# Designing a minibinder against a HesB-like protein

The target is a HesB-like protein from Eubacteriales.

Target sequence: MAAFSMSDLAYKEFKLFLLHNNVVADTIRINLAGIGCGGPSFNLVIDEPKNNDEAVKIGNMIFLIDKDLVAEFGGFVLKSAEETGLDSFSLEPLFKGDYGDGCSTCSGCH

Starting minibinder: PIVKTITLENEKGKIIAMIQKADGGGFYVLIFQFPKEKNFENEEDKKEFEKLYEKAVEKIEEFIKELLQ

The predicted pose of the binder on its target:
């Protein structure tokens, strides 16, 4: 089971997305932005490899994920706009949790 | 299906957030951070980009909160 994956279509659309935003980078890190009422949020940032990274090569790009994050969420799938049927990407963790049930009743989550 | 894209930009960079309602409840939230410099040497420039990111997070939470009502 891969730490990070995407379809060929998602890869092509992601490369175009970076181009349209004038991003010149081939190494992208996934990290946890936080956990809110809607569930976890994840960042995609330009970065360099570090010692505790799971590095996944897709095409000419490298995706970096802390091994502890991979263990916590089981891995990640980036889906294209065409796969979602919407005009956006989604990053889906494999271990989804109960965020919709538990946090939806919590105004402001405290 | 519910989807939202939030784009914030200043002279120090751009933040693009993509929010999608997940099946079974909750949301998939993906935040792209595209600073103009990989490493800001000027602390003031770094803080300006961090303010942009914090504003994006605030807008994400406002959107999700309204949908969970």

All structures and binding effects described here are computed, and none has been measured.

## 1. M18V+F27H+I31E+L68K

In the starting design, our first incumbent, binder Met18 rests against target Phe17, Ser88 and Phe89, and binder Leu68 against target Cys37. Backbone hydrogen bonds join binder Phe27 to target Gly38, and binder Ile31 to target Phe42 and Leu44.

The variant underperforms badly in silico, and no reliable complex emerges. A charge on the paired strand and a shorter side chain at position 18 are plausible causes, but the mutations cannot be judged separately.

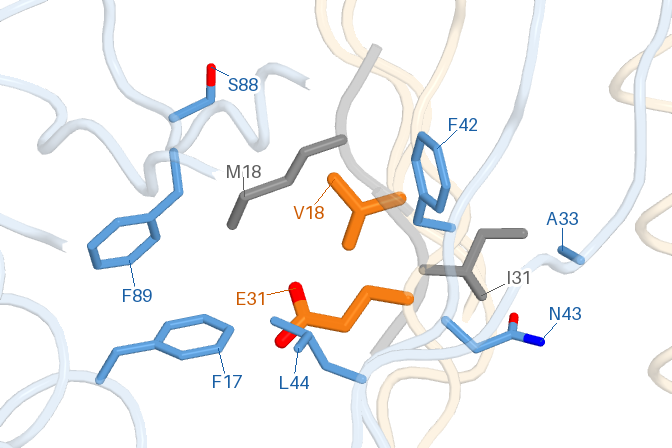
Binder I31E and M18V laid onto the incumbent's pose near target Phe17, Phe42, Leu44 and Phe89, with old side chains gray, new ones orange and target residues blue. Each close-up shows one of several predicted models, with close polar atoms joined by dashes; only those that persist from model to model count as bonds in the text.

## 2. I16T+G26E+F27E+L68E

Binder Ile16 touches target Phe17, while binder Gly26 only grazes target Gly38 and Gly100. The binder's Phe27 and Leu68 meet target Gly38 and Cys37, respectively.

This set is predicted to be very harmful. The binder cannot be placed with confidence, perhaps because polar and acidic groups are costly to bury where nonpolar side chains sat.

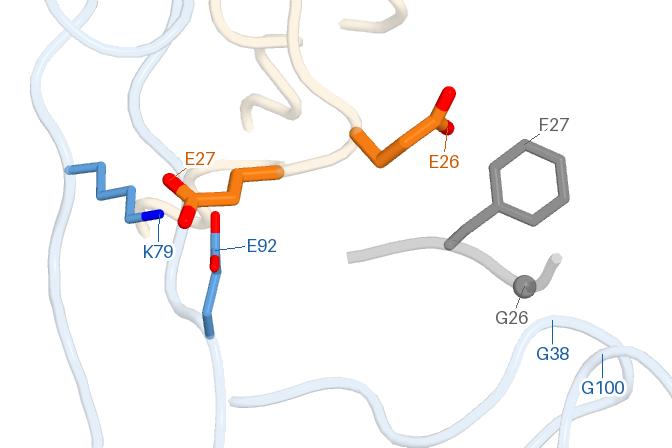
Binder F27E and G26E overlaid on the incumbent's pose, with target Gly38, Lys79, Glu92 and Gly100.

## 3. Y28R+L30F+F34W

Along the binder's third strand, Tyr28 lies against target Glu92, Pro93 and Lys96. Binder Leu30 contacts target Leu44, Phe89 and Leu91, and binder Phe34 covers target Phe17, Leu18, Asn21 and Val23.

In silico, the variant underperforms by a wide margin and has no dependable binding mode. Strand pairing limits the room for side chains, so larger rings at positions 30 and 34 may pry the chains apart.

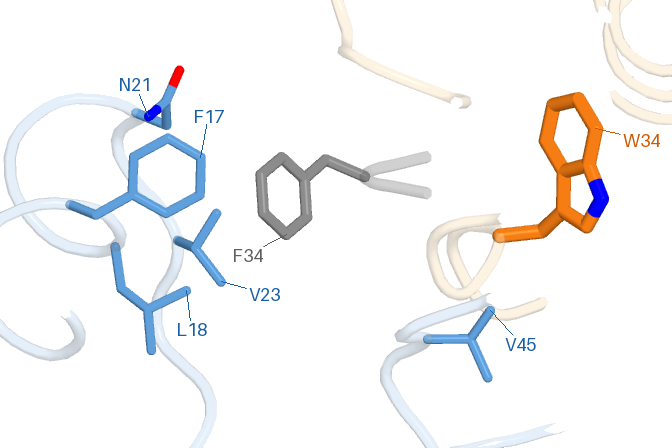
Binder F34W placed on the incumbent's pose, among target Phe17, Leu18, Asn21 and Val23.

## 4. F34Y+Y53E

Binder Phe34 sits on the mostly nonpolar patch around target Leu18 and Val23. From the binder's helix, Tyr53 leans on target Asn43 and hydrogen-bonds to it.

The pair is predicted to be strongly harmful, leaving no trustworthy complex. The added hydroxyl may suit that patch poorly, or glutamate may lack the reach and flat surface of Tyr53.

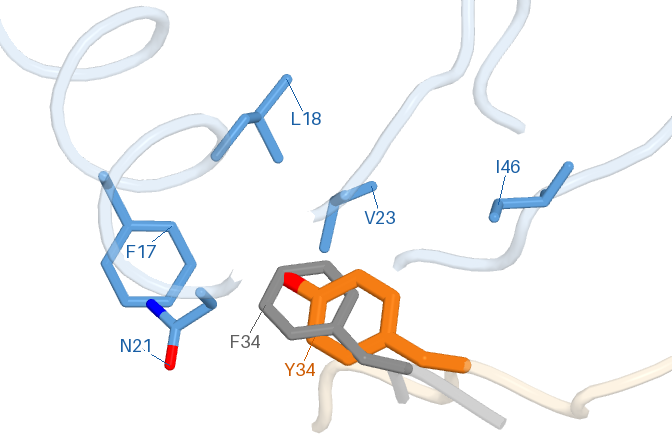
Binder F34Y beside target Phe17, Leu18, Asn21, Val23 and Ile46.

## 5. Q33G+F34Y+Y53H

Binder Gln33 hydrogen-bonds to target Asn43, pairs with the backbone of target Leu44 and touches target Val45. Also mutated are binder Phe34, on the patch around target Val23, and binder Tyr53, on target Asn43.

This variant greatly underperforms in silico, and its placement is uncertain. Glycine may loosen the strand, although the variant shares both F34Y and the loss of Tyr53 with the previous one.

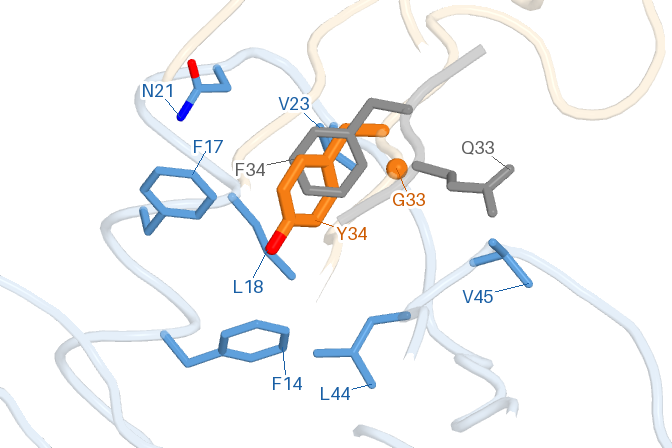
Binder F34Y and Q33G with target Phe17, Val23, Leu44 and Val45.

## 6. V3S+Q20N+Y28N+F34I

Binder Val3 and Gln20 both touch target Leu86, and the glutamine hydrogen-bonds to target Ser88. Binder Tyr28 rests on target Glu92, Pro93 and Lys96, and binder Phe34 on the patch around target Val23.

The variant outperforms the starting design in silico and becomes the incumbent.

Binder Ser3, Asn20 and Asn28 now hydrogen-bond to the backbone of target Asp87, Phe89 and Leu91, respectively. Binder Ile34 keeps only target Val23, while binder Phe32 trades target Phe14 for Leu18 and Val23. Binder Gln33 loses its bond to target Asn43. Short polar side chains seem suited to this accessible stretch of target backbone, though no single mutation can claim the gain.

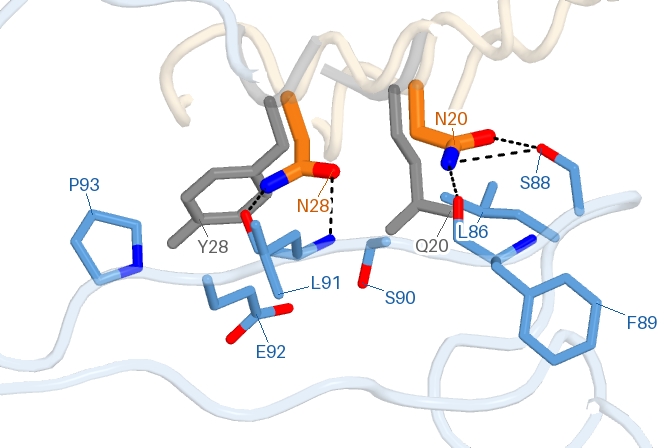
Binder Q20N and Y28N along target Leu86, Ser88, Phe89, Ser90 and Leu91.

## 7. I2M+V29S+Q33E

Binder Ile2 brushes target Leu86. Binder Val29 touches target Ser41 and pairs with target Phe42, while binder Gln33 does likewise with target Val45 and Leu44.

These mutations are predicted to be harmful. The backbone pairing survives and binder Glu33 gains a hydrogen bond to target Asn43, but binder Pro1, Met18 and Phe27 part from target Leu86, Phe17 and Gly38. Serine and glutamate favor strands less than the residues they replace, which may shift the sheet.

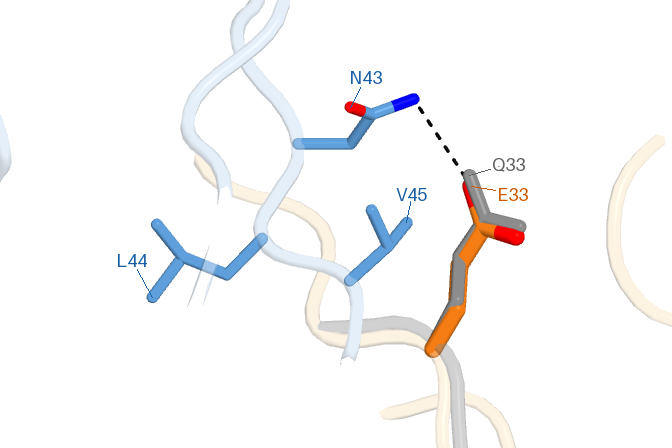
Binder Q33E next to target Asn43, Leu44 and Val45.

## 8. E41K+I60V+K65F

Binder Glu41 lies in a loop, and Ile60 and Lys65 in the binder's helix. None touches the target consistently.

The combination is predicted to be helpful and is carried forward. The new residues make no lasting target contact in this model either, so the contacts do not explain the gain.

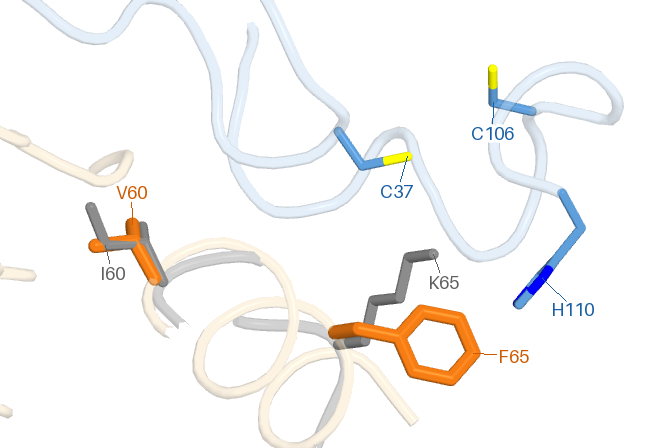
Binder K65F and I60V with target Cys37, Cys106 and His110.

## 9. M18Q+G26L+L30Y+F32I

Binder Met18 meets target Phe17, Ser88 and Phe89, and binder Gly26 skims target Tyr99 and Gly100. Binder Leu30 nestles against target Phe42, Leu44 and Leu91, and binder Phe32 against target Phe17, Leu18, Val23 and Leu44.

The variant underperforms severely in silico, with no credible bound structure. Adding polar groups to this hydrophobic center while reshaping it probably spoils the fit.

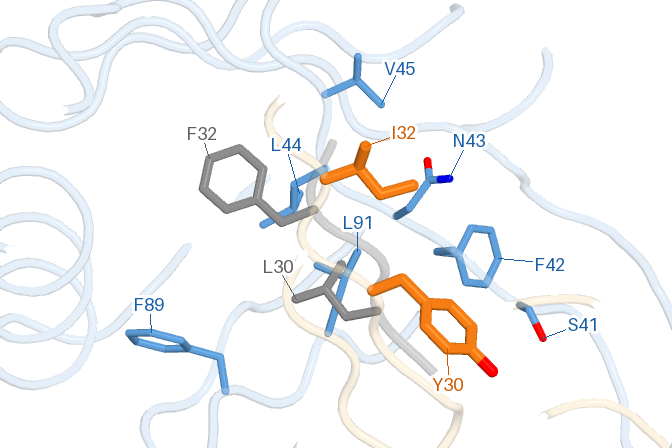
Binder F32I and L30Y facing target Phe42, Leu44, Phe89 and Leu91.

## 10. N20H+L30K+Y53L

Binder Asn20 touches target Leu86 and hydrogen-bonds to target Ser88 and Phe89. Binder Leu30 sits among target Phe42, Leu44 and Leu91, and binder Tyr53 holds target Asn43.

Together, the mutations are predicted to be very harmful. Binder His20 makes none of the asparagine's hydrogen bonds, binder Leu53 has no steady partner, and binder Lys30 lies against target Leu44, Ser90 and Leu91. A charge among leucines probably compounds the loss of polar contacts.

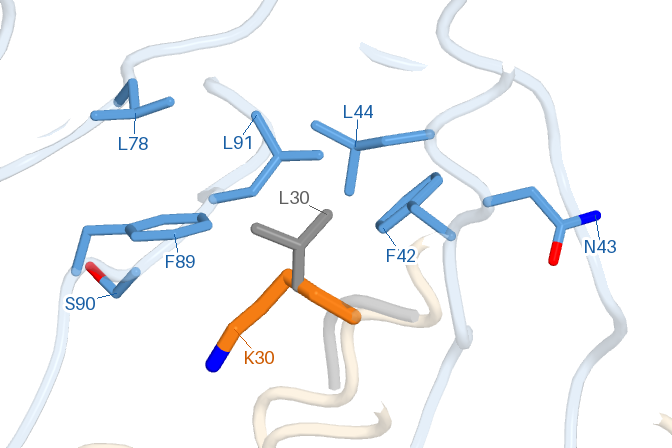
Binder L30K amid target Phe42, Leu44, Ser90 and Leu91.

## 11. I16T+K21L

On the binder's second strand, Ile16 presses against target Phe17, while binder Lys21 scarcely reaches target Leu86.

This variant underperforms the incumbent in silico. Binder Leu21 is as peripheral as the lysine, but binder Thr16 now only skims target Phe17. Reduced nonpolar cover for that ring is the likelier cause.

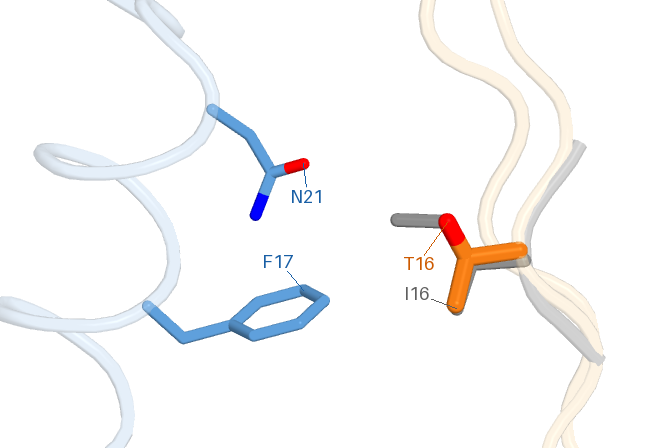
Binder I16T beside target Phe17 and Asn21.

## 12. K14R+K21F+F27I+Q33K

Binder Lys14 hydrogen-bonds to target Asn21, and binder Lys21 grazes target Leu86. Binder Phe27 lies on target Gly38, and binder Gln33 runs alongside target Leu44 and Val45.

The set is predicted to be highly harmful. The modelled complex is too uncertain to reveal why, although a branched isoleucine may lie against glycine less well than a flat ring does.

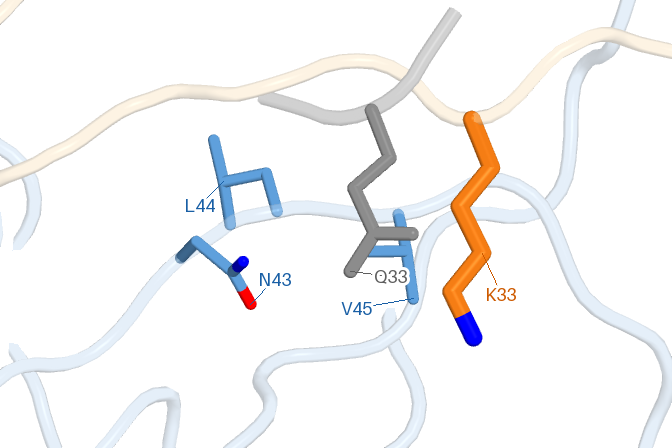
Binder Q33K near target Asn43, Leu44 and Val45.

## 13. F27S+I31A+F65N

Binder Phe27 contacts target Gly38, and binder Ile31 pairs with target Phe42 and Leu44. Binder Phe65 has no regular target partner.

In silico, the variant underperforms heavily and finds no convincing position. Alanine can form the same backbone bonds as isoleucine but favors strands less, so the pairing may weaken. Losing both aromatic rings could also contribute.

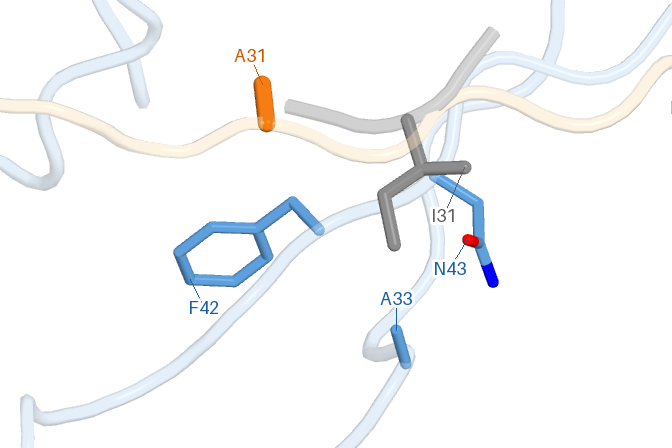
Binder I31A superimposed on the incumbent's pose, with target Ala33, Phe42 and Asn43.

## 14. S3R+F65D

Binder Ser3 touches target Leu86 and Asp87, hydrogen-bonding to the latter's backbone. Binder Phe65 lacks a consistent target contact.

The pair is predicted to be harmful. Binder Arg3 reaches target Thr84 instead, and binder Pro1 and Asn20 slip off target Leu86. Arginine appears too long for serine's close approach to this loop, though binder Asp65, still without a partner, may share the blame.

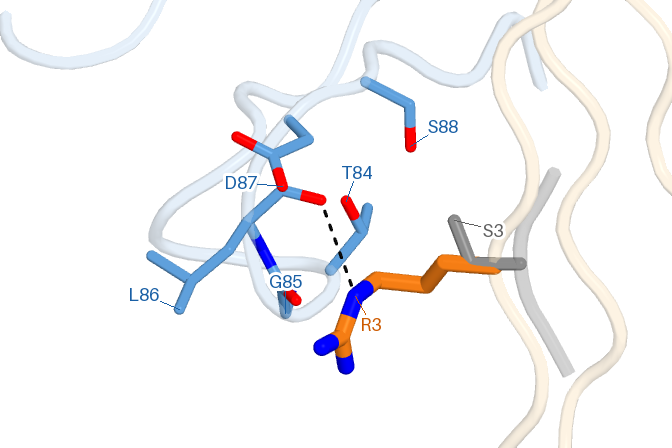
Binder S3R at the target segment from Thr84 to Ser88.

## 15. K14Q+N28V+L30I

Binder Lys14 hydrogen-bonds to target Asn21, and binder Asn28 to target Ser90 and the backbone of target Leu91. Binder Leu30 fits against target Phe42, Leu44 and Leu91.

The variant underperforms sharply in silico, with no well-defined complex. Valine cannot supply asparagine's side-chain hydrogen bonds, and isoleucine, which branches closer to the backbone than leucine, may fit poorly.

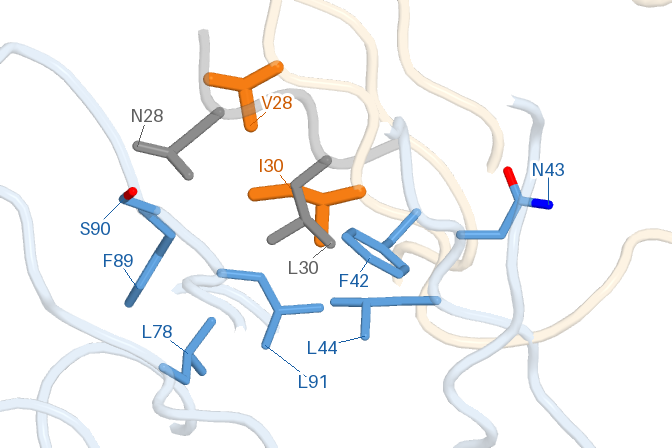
Binder L30I and N28V mapped onto the incumbent's pose, with target Phe42, Leu44, Ser90 and Leu91.

## 16. P1S+E58R

Binder Pro1 rests on target Leu86, while Glu58 in the binder's helix has no steady target contact.

This variant outperforms the incumbent in silico and replaces it. Binder Ser1 only brushes target Leu86, and binder Arg58 finds no lasting partner. The contacts offer no explanation, and the effect may lie within the binder itself.

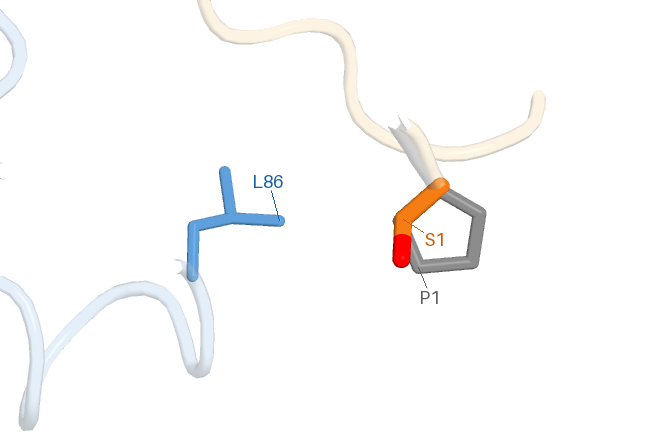
Binder P1S beside target Leu86.

## 17. I2Y+I16S+L30W+Q69R

Binder Ile16 touches target Phe17, and binder Leu30 meets target Phe42, Leu44 and Leu91. Binder Ile2 grazes target Leu86, while binder Gln69 makes no stable contact.

The mutations are predicted to be strongly harmful. Binder Trp30 spreads over target Phe17, Leu44, Phe89, Ser90 and Leu91 but gives up target Phe42. Binder Ser16 hardly reaches target Phe17, binder Met18 leaves target Phe89, and contacts at binder positions 2 and 69 are unchanged. The bulky ring may displace its neighbors while serine leaves a gap.

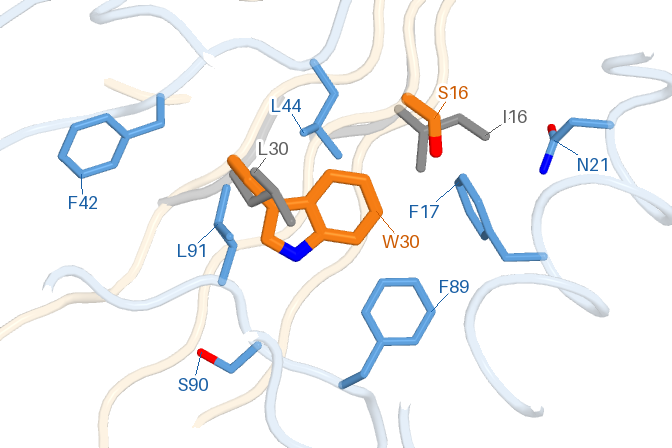
Binder L30W and I16S among target Phe17, Phe42, Leu44, Phe89 and Leu91.

## 18. F32L+K38L

Binder Phe32 spans target Phe17, Leu18, Val23 and Leu44. From a binder loop, Lys38 forms a salt bridge with target Glu48.

The variant underperforms in silico by a large margin. Binder Leu32 reaches only target Phe17 and Leu44, and binder Leu38 exchanges the salt bridge for contact with target Ile46. Both the smaller hydrophobic footprint and the lost charge pair plausibly matter.

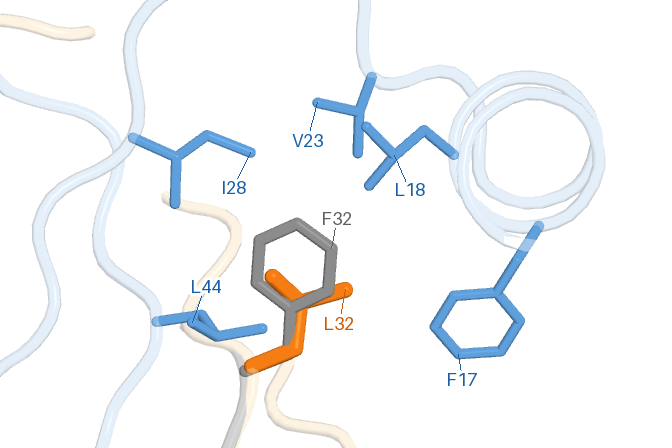
Binder F32L with target Phe17, Leu18, Val23, Ile28 and Leu44.

## What this target wants from a binder

The best design is variant 16, which far outperforms the start in silico. It carries V3S+Q20N+Y28N+F34I, E41K+I60V+K65F and P1S+E58R.

Final sequence: SISKTITLENEKGKIIAMINKADGGGFNVLIFQIPKEKNFKNEEDKKEFEKLYEKAVRKVEEFIFELLQ

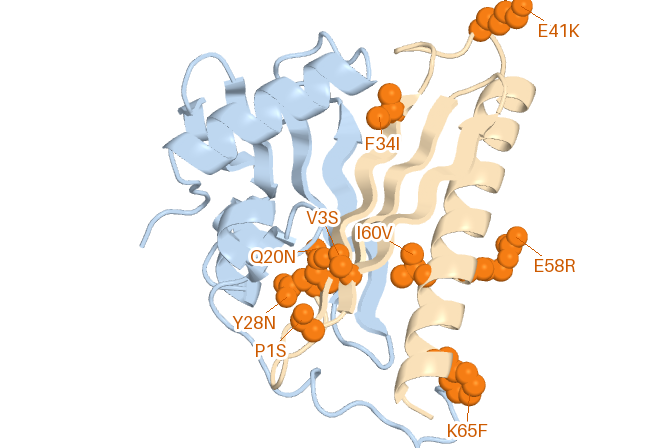
The whole final complex, with the target pale blue, the binder pale orange and side chains that differ from the start as orange spheres.

The predictions favor a binder strand whose Val29, Ile31 and Gln33 pair with the backbone of target Phe42 and Leu44. Beside this pairing sits a hydrophobic center: binder Leu30 against target Phe42, Leu44 and Leu91, binder Phe32 across target Phe17, Leu18, Val23 and Leu44, and binder Ile16 and Met18 over target Phe17. Binder Ile34 extends it to target Val23.

At the rim, the models favor short polar residues, with binder Ser3 and Asn20 bonding to target Asp87 through Phe89; binder Asn28 arrives in the same helpful set. They also retain binder Lys14 on target Asn21, binder Tyr53 on target Asn43 and binder Lys38 opposite target Glu48. The binder's nonpolar Phe27, Leu68 and, in the final model, Phe65 meet target Gly38, Cys37 and Cys109, respectively.

Every variant combines mutations, so warnings about single positions remain inferences. The predictions disfavor charge, extra bulk or altered branching at binder position 30, smaller residues at 32, small polar residues at 16, a long charged side chain at 3, weak strand formers along the pairing, and the removal of binder Phe27 or Tyr53.